# A nanobody against the copper chaperone PCu(A)C

The surface this nanobody covers is mostly beta strand, with adjoining loops: a methionine-rich hydrophobic patch bordered by charged side chains. It belongs to the copper chaperone PCu(A)C from an unclassified Oceanospirillaceae bacterium.

Target sequence: MKTKLCLIFSLFCSTYASAGLDIDQGYVRAVPPGKMMSAAFMHLSNNTGQTITLIGGTSPNVKAIEVHNHSMVNGVMKMVRIPGLSIEPGKTVILKPGGLHLMLIGLKRKLNKGESFSFNLQFKNIPAQSIDLPVKSLIAP

Starting nanobody: QVQLQESGGGLVQPGGSLRLSCAASGTISSLYYMGWYRQAPGKERELVASIFRDDDTSYAESVEGRFTISRDNVKNTLYLQMNSLKPEDTAMYYCRDFFSDSWGQGTQVTVSS

This is the structural model for those sequences.
């Protein structure tokens, strides 16, 4: 943040990289008891100087967290795991219902509306990022 | 949509064995995360065993060591091998695909002398 102003004053030296990965508009989908899977959605903005590759996540409250996308195969919507989701410098990737998303697999606790869910985002080439997201209902879809 | 059909249930004496099958059809996808549930009369449906990817299995404490979940990705079939059956294993057994949240119609297992 304040480093943007330092970029202005670094008229003769190498600029320091801007703030790293920004995560906005994140939430986890609430699900009824007995559901074993849910999803997390967010906007991921890469303000680093390098490509960032998201490979999934971890939490003690789930078996696995994977990047998935919807794909149309022979007229049928099918979920496909994305082993690595690359985000180029200066780009934003949107994880949203009906598109790219983080799938929460093997839920070990309830995901009630109004609670928070914490997990780590895992990347191929930067340290894991802890996030804490509100649990929300999706009305459609 | 995935369609699931169970088979292999029946009447068996205590100590006996059964192998349940769950054939997946329709929109065939990988059997990525699946499980077997059971529902005894007057009880809620309970998770008995699950398999995630190829080798991550989990069992209810009441069946661990006696039941084995497995699958054949070529035949798109999930299995439950049930050994050392007890009267308390009597239930309707259901296959579930967690990805699509699809259920089969069930197959009855009755353990009685």
């Amino acid at each position: 943040m304040k480093t943007k102003l330092c970029l202005i004053f670094s008229l003769f030296c190498s600029t320091y990289a801007s703030a790293g990965l920004d995560i906005d508009q994140g939430y986890v989908r609430a699900v009824p008891p007995g559901k074993m899977m849910s999803a997390a959605f967010m906007h991921l903005s890469n303000n680093t100087g390098q490509t960032i590759t998201l490979i999934g996540g971890t939490s003690p409250n789930v078996k696995a967290i994977e990047v998935h996308n919807h794909s149309m195969v022979n007229g049928v919507m099918k979920m496909v795991r994305i082993p690595g989701l690359s985000i180029e410098p200066g780009k934003t990737v949107i994880l949203k219902p009906g598109g790219l998303h983080l799938m929460l697999i093997g839920l070990k606790r309830k995901l009630n509306k109004g609670e928070s869910f914490s997990f780590n985002l895992q990347f191929k080439n930067i340290p894991a990022q802890s996030i804490d997201l509100p649990v929300k209902s999706l009305i459609a879809p | 949509q995935v369609q699931l059909q169970e088979s292999g249930g029946g009447l068996v004496q205590p100590g006996g064995s059964l192998r349940l099958s769950c054939a997946a059809s329709g929109t065939i996808s990988s059997l990525y995360y699946m499980g077997w549930y059971r529902q005894a009369p007057g009880k809620e449906r309970e998770l008995v065993a699950s398999i995630f990817r190829d080798d991550d299995t989990s069992y209810a404490e009441s069946v661990e060591g006696r039941f084995t979940i497995s699958r054949d990705n070529v035949k798109n079939t999930l299995y439950l091998q049930m050994n050392s059956l007890k009267p308390e294993d009597t239930a309707m057994y259901y296959c579930r695909d967690f990805f699509s949240d699809s259920w089969g119609q069930g197959t009855q297992v009755t353990v009685s002398s």

Numbering is sequential along each chain, with no antibody scheme. All structures and binding outcomes here are computed predictions, without affinity measurements behind them. Each candidate carries one or two binder mutations and is compared with the working design, the best so far.

## The methionine patch and the CDR1 edge

The first candidate combines Y33K in CDR1 with F98K in CDR3. Both original rings rest on target M36 and M37, and Y33 also reaches I105 and G106. The modelled interface deteriorates sharply, leaving no reliable binding mode. Burying two charges against hydrophobic residues is probably costly.

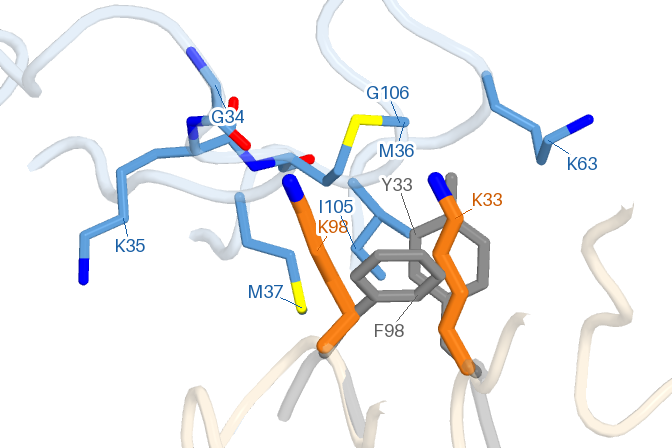
Y33K and F98K overlaid on the earlier pose near target M36, M37 and I105, with old side chains gray, new ones orange and target residues blue. Here and below, any dashes link polar atoms that lie close in one sampled model; the description keeps to bonds found in a majority of the models.

F99L replaces a CDR3 ring lying against target M37, H68 and M79. The modelled interface holds steady. Leucine keeps M37 and trades the other two for M103, while binder Y33 loses M36. A smaller hydrophobe apparently serves here, but the mutation is not kept.

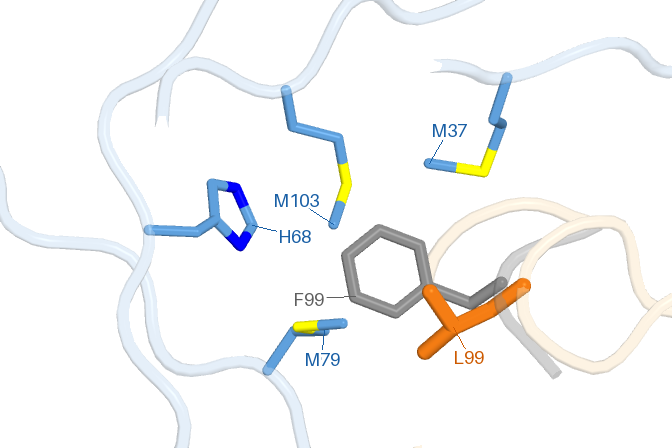
F99L beside target M37, H68, M79 and M103.

S29E changes a CDR1 serine that just grazes target K78. The prediction is essentially unchanged, so serine stays. Glutamate lies against K78 and M79 without forming a salt bridge, and Y33 again loses M36.

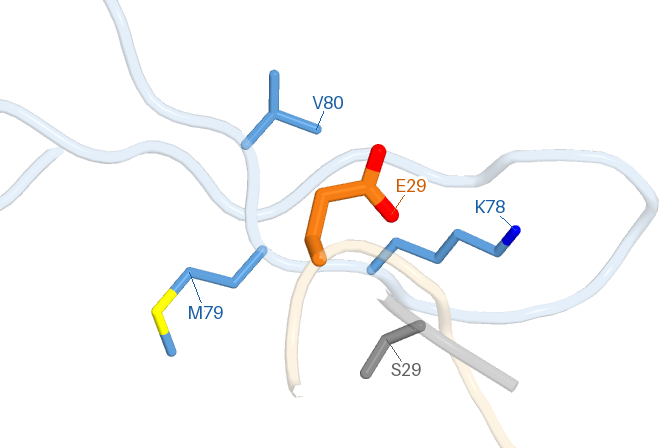
S29E near target K78, M79 and V80, with the old binder overlaid on the new pose.

S29N puts a neutral amide in that same marginal contact. Again the modelled interface is about level, and serine remains. Asparagine settles against target K78, suggesting that this edge accepts several polar side chains.

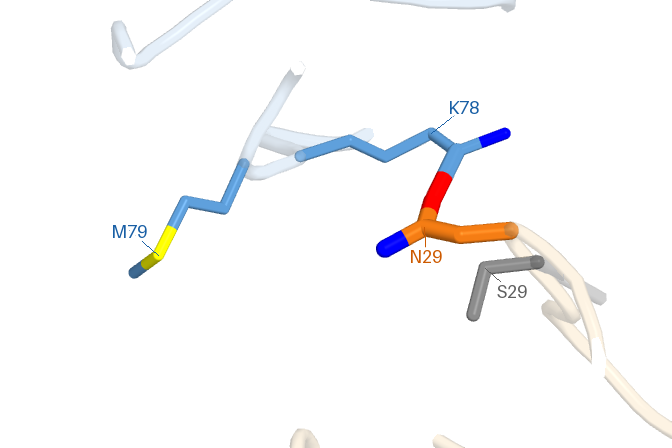
S29N beside target K78 and M79.

Y33S removes the ring spanning target M36, M37, I105 and G106. This alone makes the modelled interface deteriorate severely, with no dependable pose. Serine is presumably too small and polar to cover the patch.

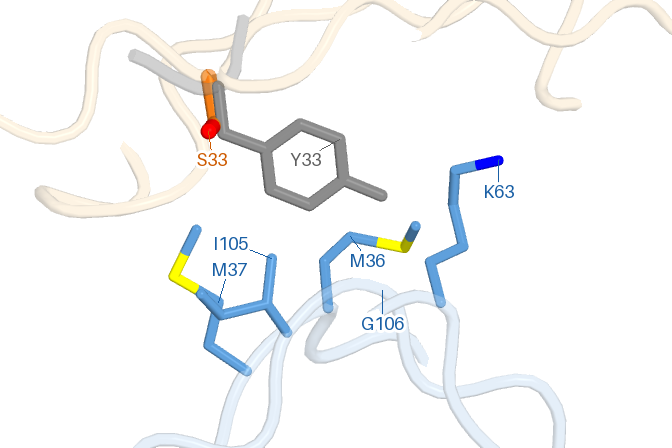
Y33S beside target M36, M37, I105 and G106.

## The aromatic cluster and its salt bridges

Next, R53Q accompanies F98M. R53 in CDR2 forms a salt bridge with target E66, close to the like-charged R81, while F98 covers M36 and M37. The modelled interface deteriorates so much that the binder cannot be placed reliably. Either the lost charge pair or the lost ring could be responsible.

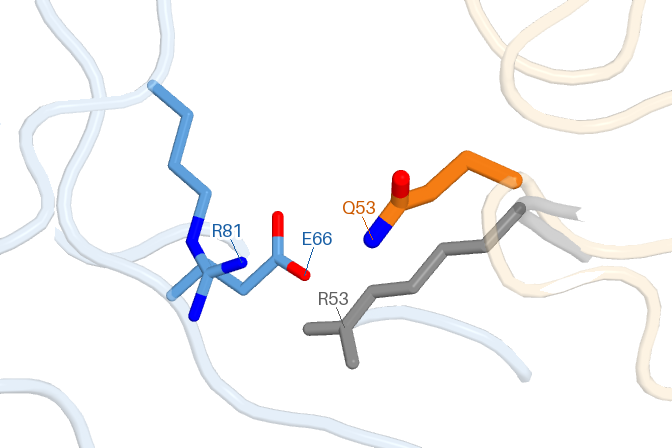
R53Q near target E66 and R81, overlaid on the earlier pose.

Y33A with F98E replaces both rings that share target M36 and M37. A large deterioration follows, with no convincing modelled complex. Alanine likely leaves a gap, while glutamate brings a charge to a nonpolar surface.

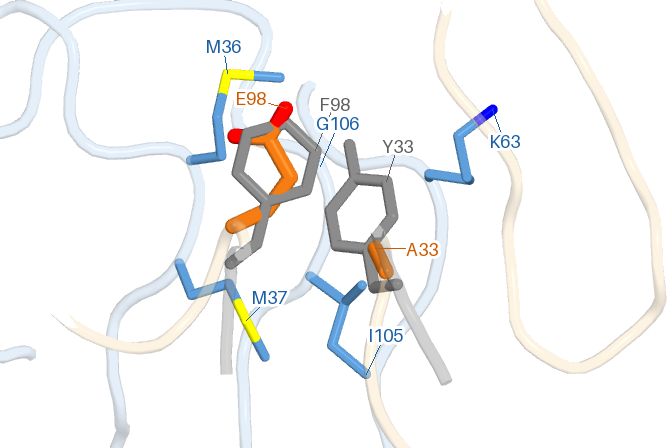
Y33A and F98E overlaid on the earlier pose near target M36, M37 and I105.

D56E lengthens the CDR2 acid paired with target K63, and F98L changes the ring on M36 and M37. The modelled interface deteriorates, though a pose survives. E56 keeps the salt bridge and packs against K63, but L98 reaches only M36, which Y33 loses. Binder Y32 gains H68 and F99 gains M103. Thinner coverage of M36 and M37 is a plausible cause, although neither mutation is isolated.

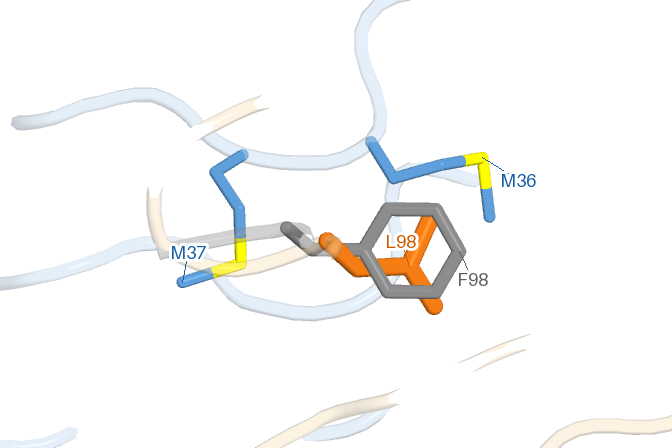
F98L beside target M36 and M37.

Another candidate pairs Y33N, at the ring over target M36, M37, I105 and G106, with F99G, at the ring over M37, H68 and M79. The modelled interface deteriorates heavily and has no trustworthy geometry. Neither replacement offers much hydrophobic surface, and losing Y33 may be explanation enough.

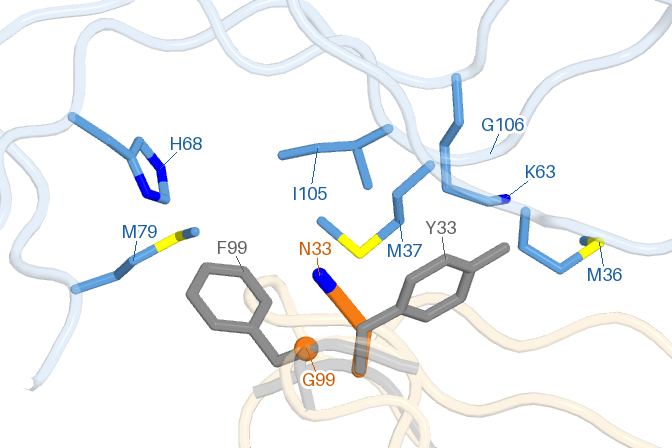
Y33N and F99G overlaid on the earlier pose near target M37, H68, M79 and I105.

F52D comes with D101E. F52 in CDR2 touches target K63, A64 and I105, and D101 in CDR3 forms a salt bridge with K35. The deterioration is large, and no credible pose emerges. An acid beside I105 seems more disruptive than a lengthened acid at K35, but the two effects cannot be separated.

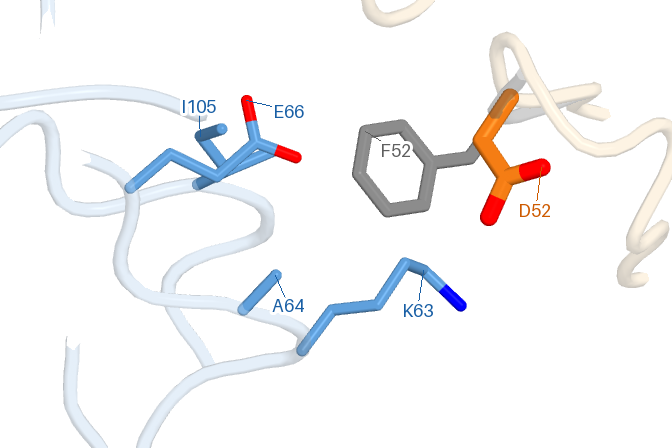
F52D near target K63, A64, E66 and I105, overlaid on the earlier pose.

Y33L offers an aliphatic side chain where tyrosine meets target M36, M37, I105 and G106. The modelled interface deteriorates drastically, without a reliable placement. Hydrophobicity alone appears insufficient, so tyrosine's reach, flat shape or hydroxyl probably matters.

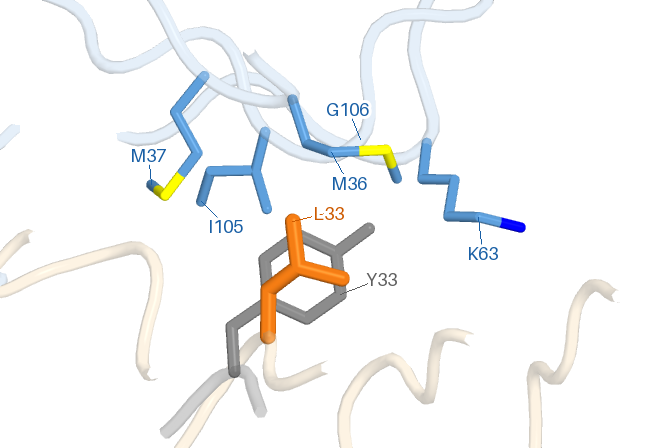
Y33L beside target M36, M37, I105 and G106.

## CDR2, CDR3 and the surrounding rim

F52M and D56P alter both the packing on target K63, A64 and I105 and the salt bridge to K63. Together they make the modelled interface far poorer, with its pose unresolved. Proline removes a charge and may distort CDR2, so this says little about methionine alone.

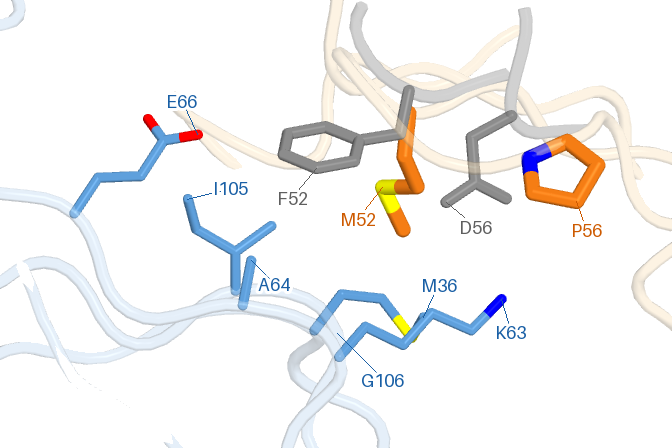
F52M and D56P near target K63, A64 and I105.

R96N shortens the CDR3 arginine that hydrogen-bonds to the backbone of target G34. The modelled interface deteriorates steeply, and no firm pose remains. Asparagine probably cannot span the distance.

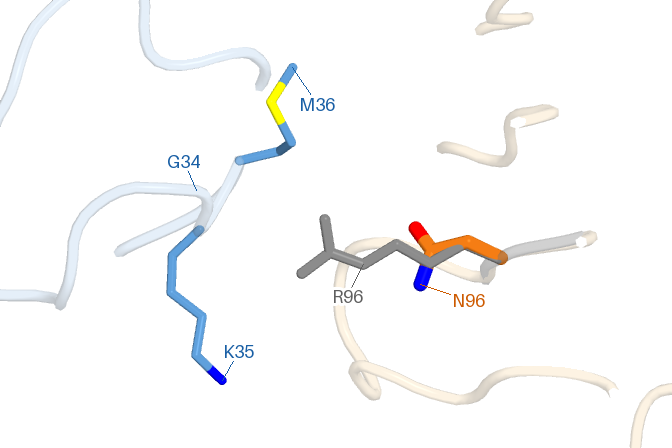
R96N near target G34, K35 and M36, overlaid on the earlier pose.

S29E returns alongside F99Y, changing the serine that brushes target K78 and the ring on M37, H68 and M79. The modelled interface improves, and both mutations enter the working design. E29 only skims K78 and M79, while Y99 keeps M37 and M79 and exchanges H68 for M103. Since S29E alone is neutral, the tyrosine likely contributes, perhaps by fitting the methionines better, though it may need E29.

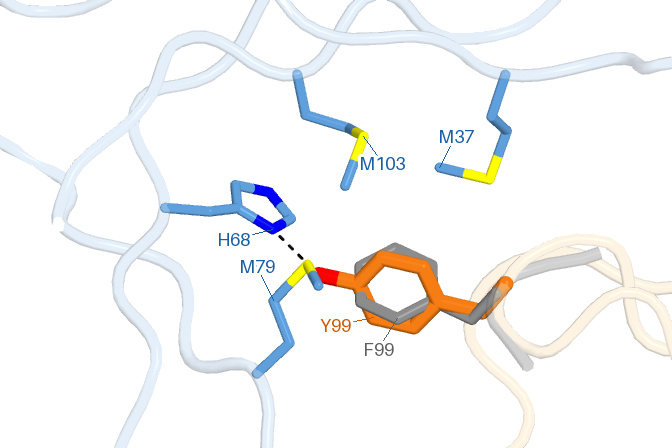
F99Y beside target M37, H68, M79 and M103.

On this background, R53Y replaces the arginine paired with target E66 and lying near R81. The modelled interface deteriorates greatly, giving no dependable complex. As with the earlier glutamine, the positive charge is gone, suggesting that the salt bridge outweighs any repulsion from R81.

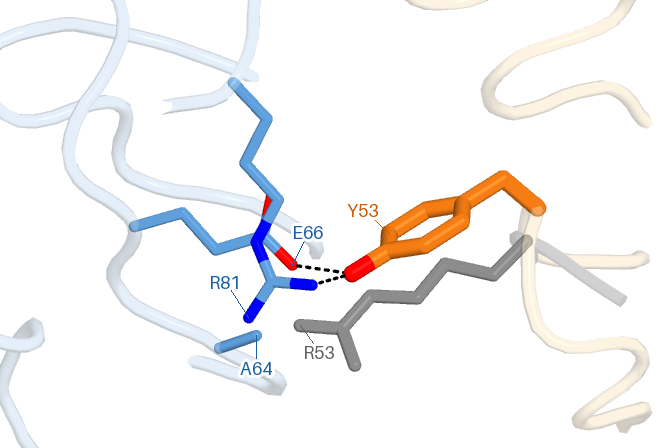
R53Y beside target A64, E66 and R81.

F52L trims the ring touching target K63, A64 and I105. The modelled interface improves substantially, making this the working design. Leucine keeps K63 and I105 but releases A64, and Y99 loses M37. New hydrogen bonds join the binder's I28 backbone to target K78, its E29 backbone to the M79 backbone, and its S58 to K63. A compact, branched hydrophobe may let the nanobody seat itself better, which the earlier aspartate and methionine candidates do not achieve.

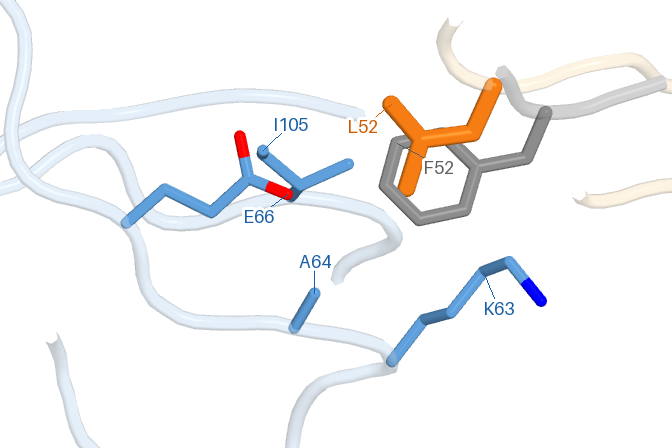
F52L beside target K63, A64, E66 and I105.

S30Y enlarges a CDR1 residue in glancing contact with target M79, while F98D replaces the ring on M36 and M37. The modelled interface deteriorates sharply and no reliable pose is found. Charge against the methionines is the likelier cause, though crowding by the tyrosine is possible.

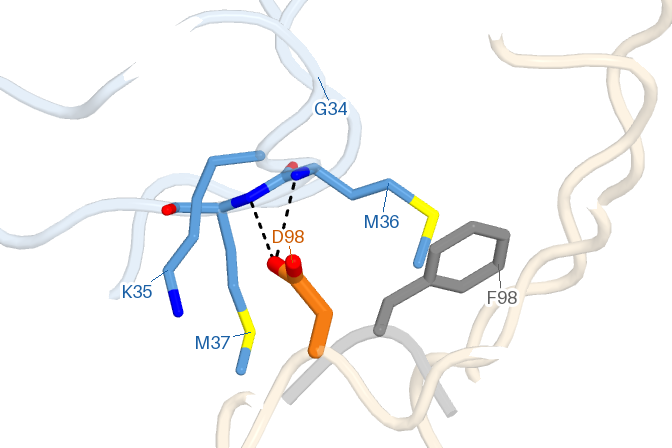
F98D beside target G34, K35, M36 and M37.

## The whole interface

The best design carries S29E, F52L and F99Y, and its confidently modelled interface is much improved over the start.

Final sequence: QVQLQESGGGLVQPGGSLRLSCAASGTIESLYYMGWYRQAPGKERELVASILRDDDTSYAESVEGRFTISRDNVKNTLYLQMNSLKPEDTAMYYCRDFYSDSWGQGTQVTVSS

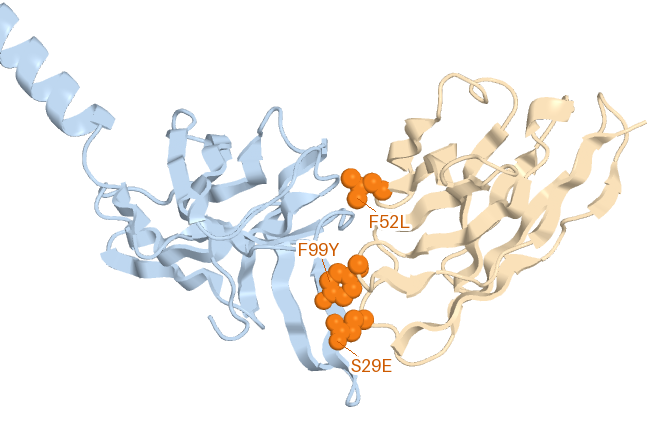
The final complex, with the target pale blue, the binder pale orange and the mutated side chains as orange spheres.

The predictions favor broad hydrophobic coverage of target M36, M37, M79, M103 and I105. On the binder, that means tyrosine at 33, leucine at 52 and tyrosine at 99. Phenylalanine looks safest at 98, although it is only ever changed alongside another residue.

Around that core, they favor arginine at 53 for target E66 and at 96 for the G34 backbone. The acids at 56 and 101 pair with target K63 and K35, though neither is tested alone. Position 29 tolerates several polar side chains and ends up bonding through its backbone. The changes to avoid are shrinking Y33, replacing either arginine and, probably, putting charge on the hydrophobic patch.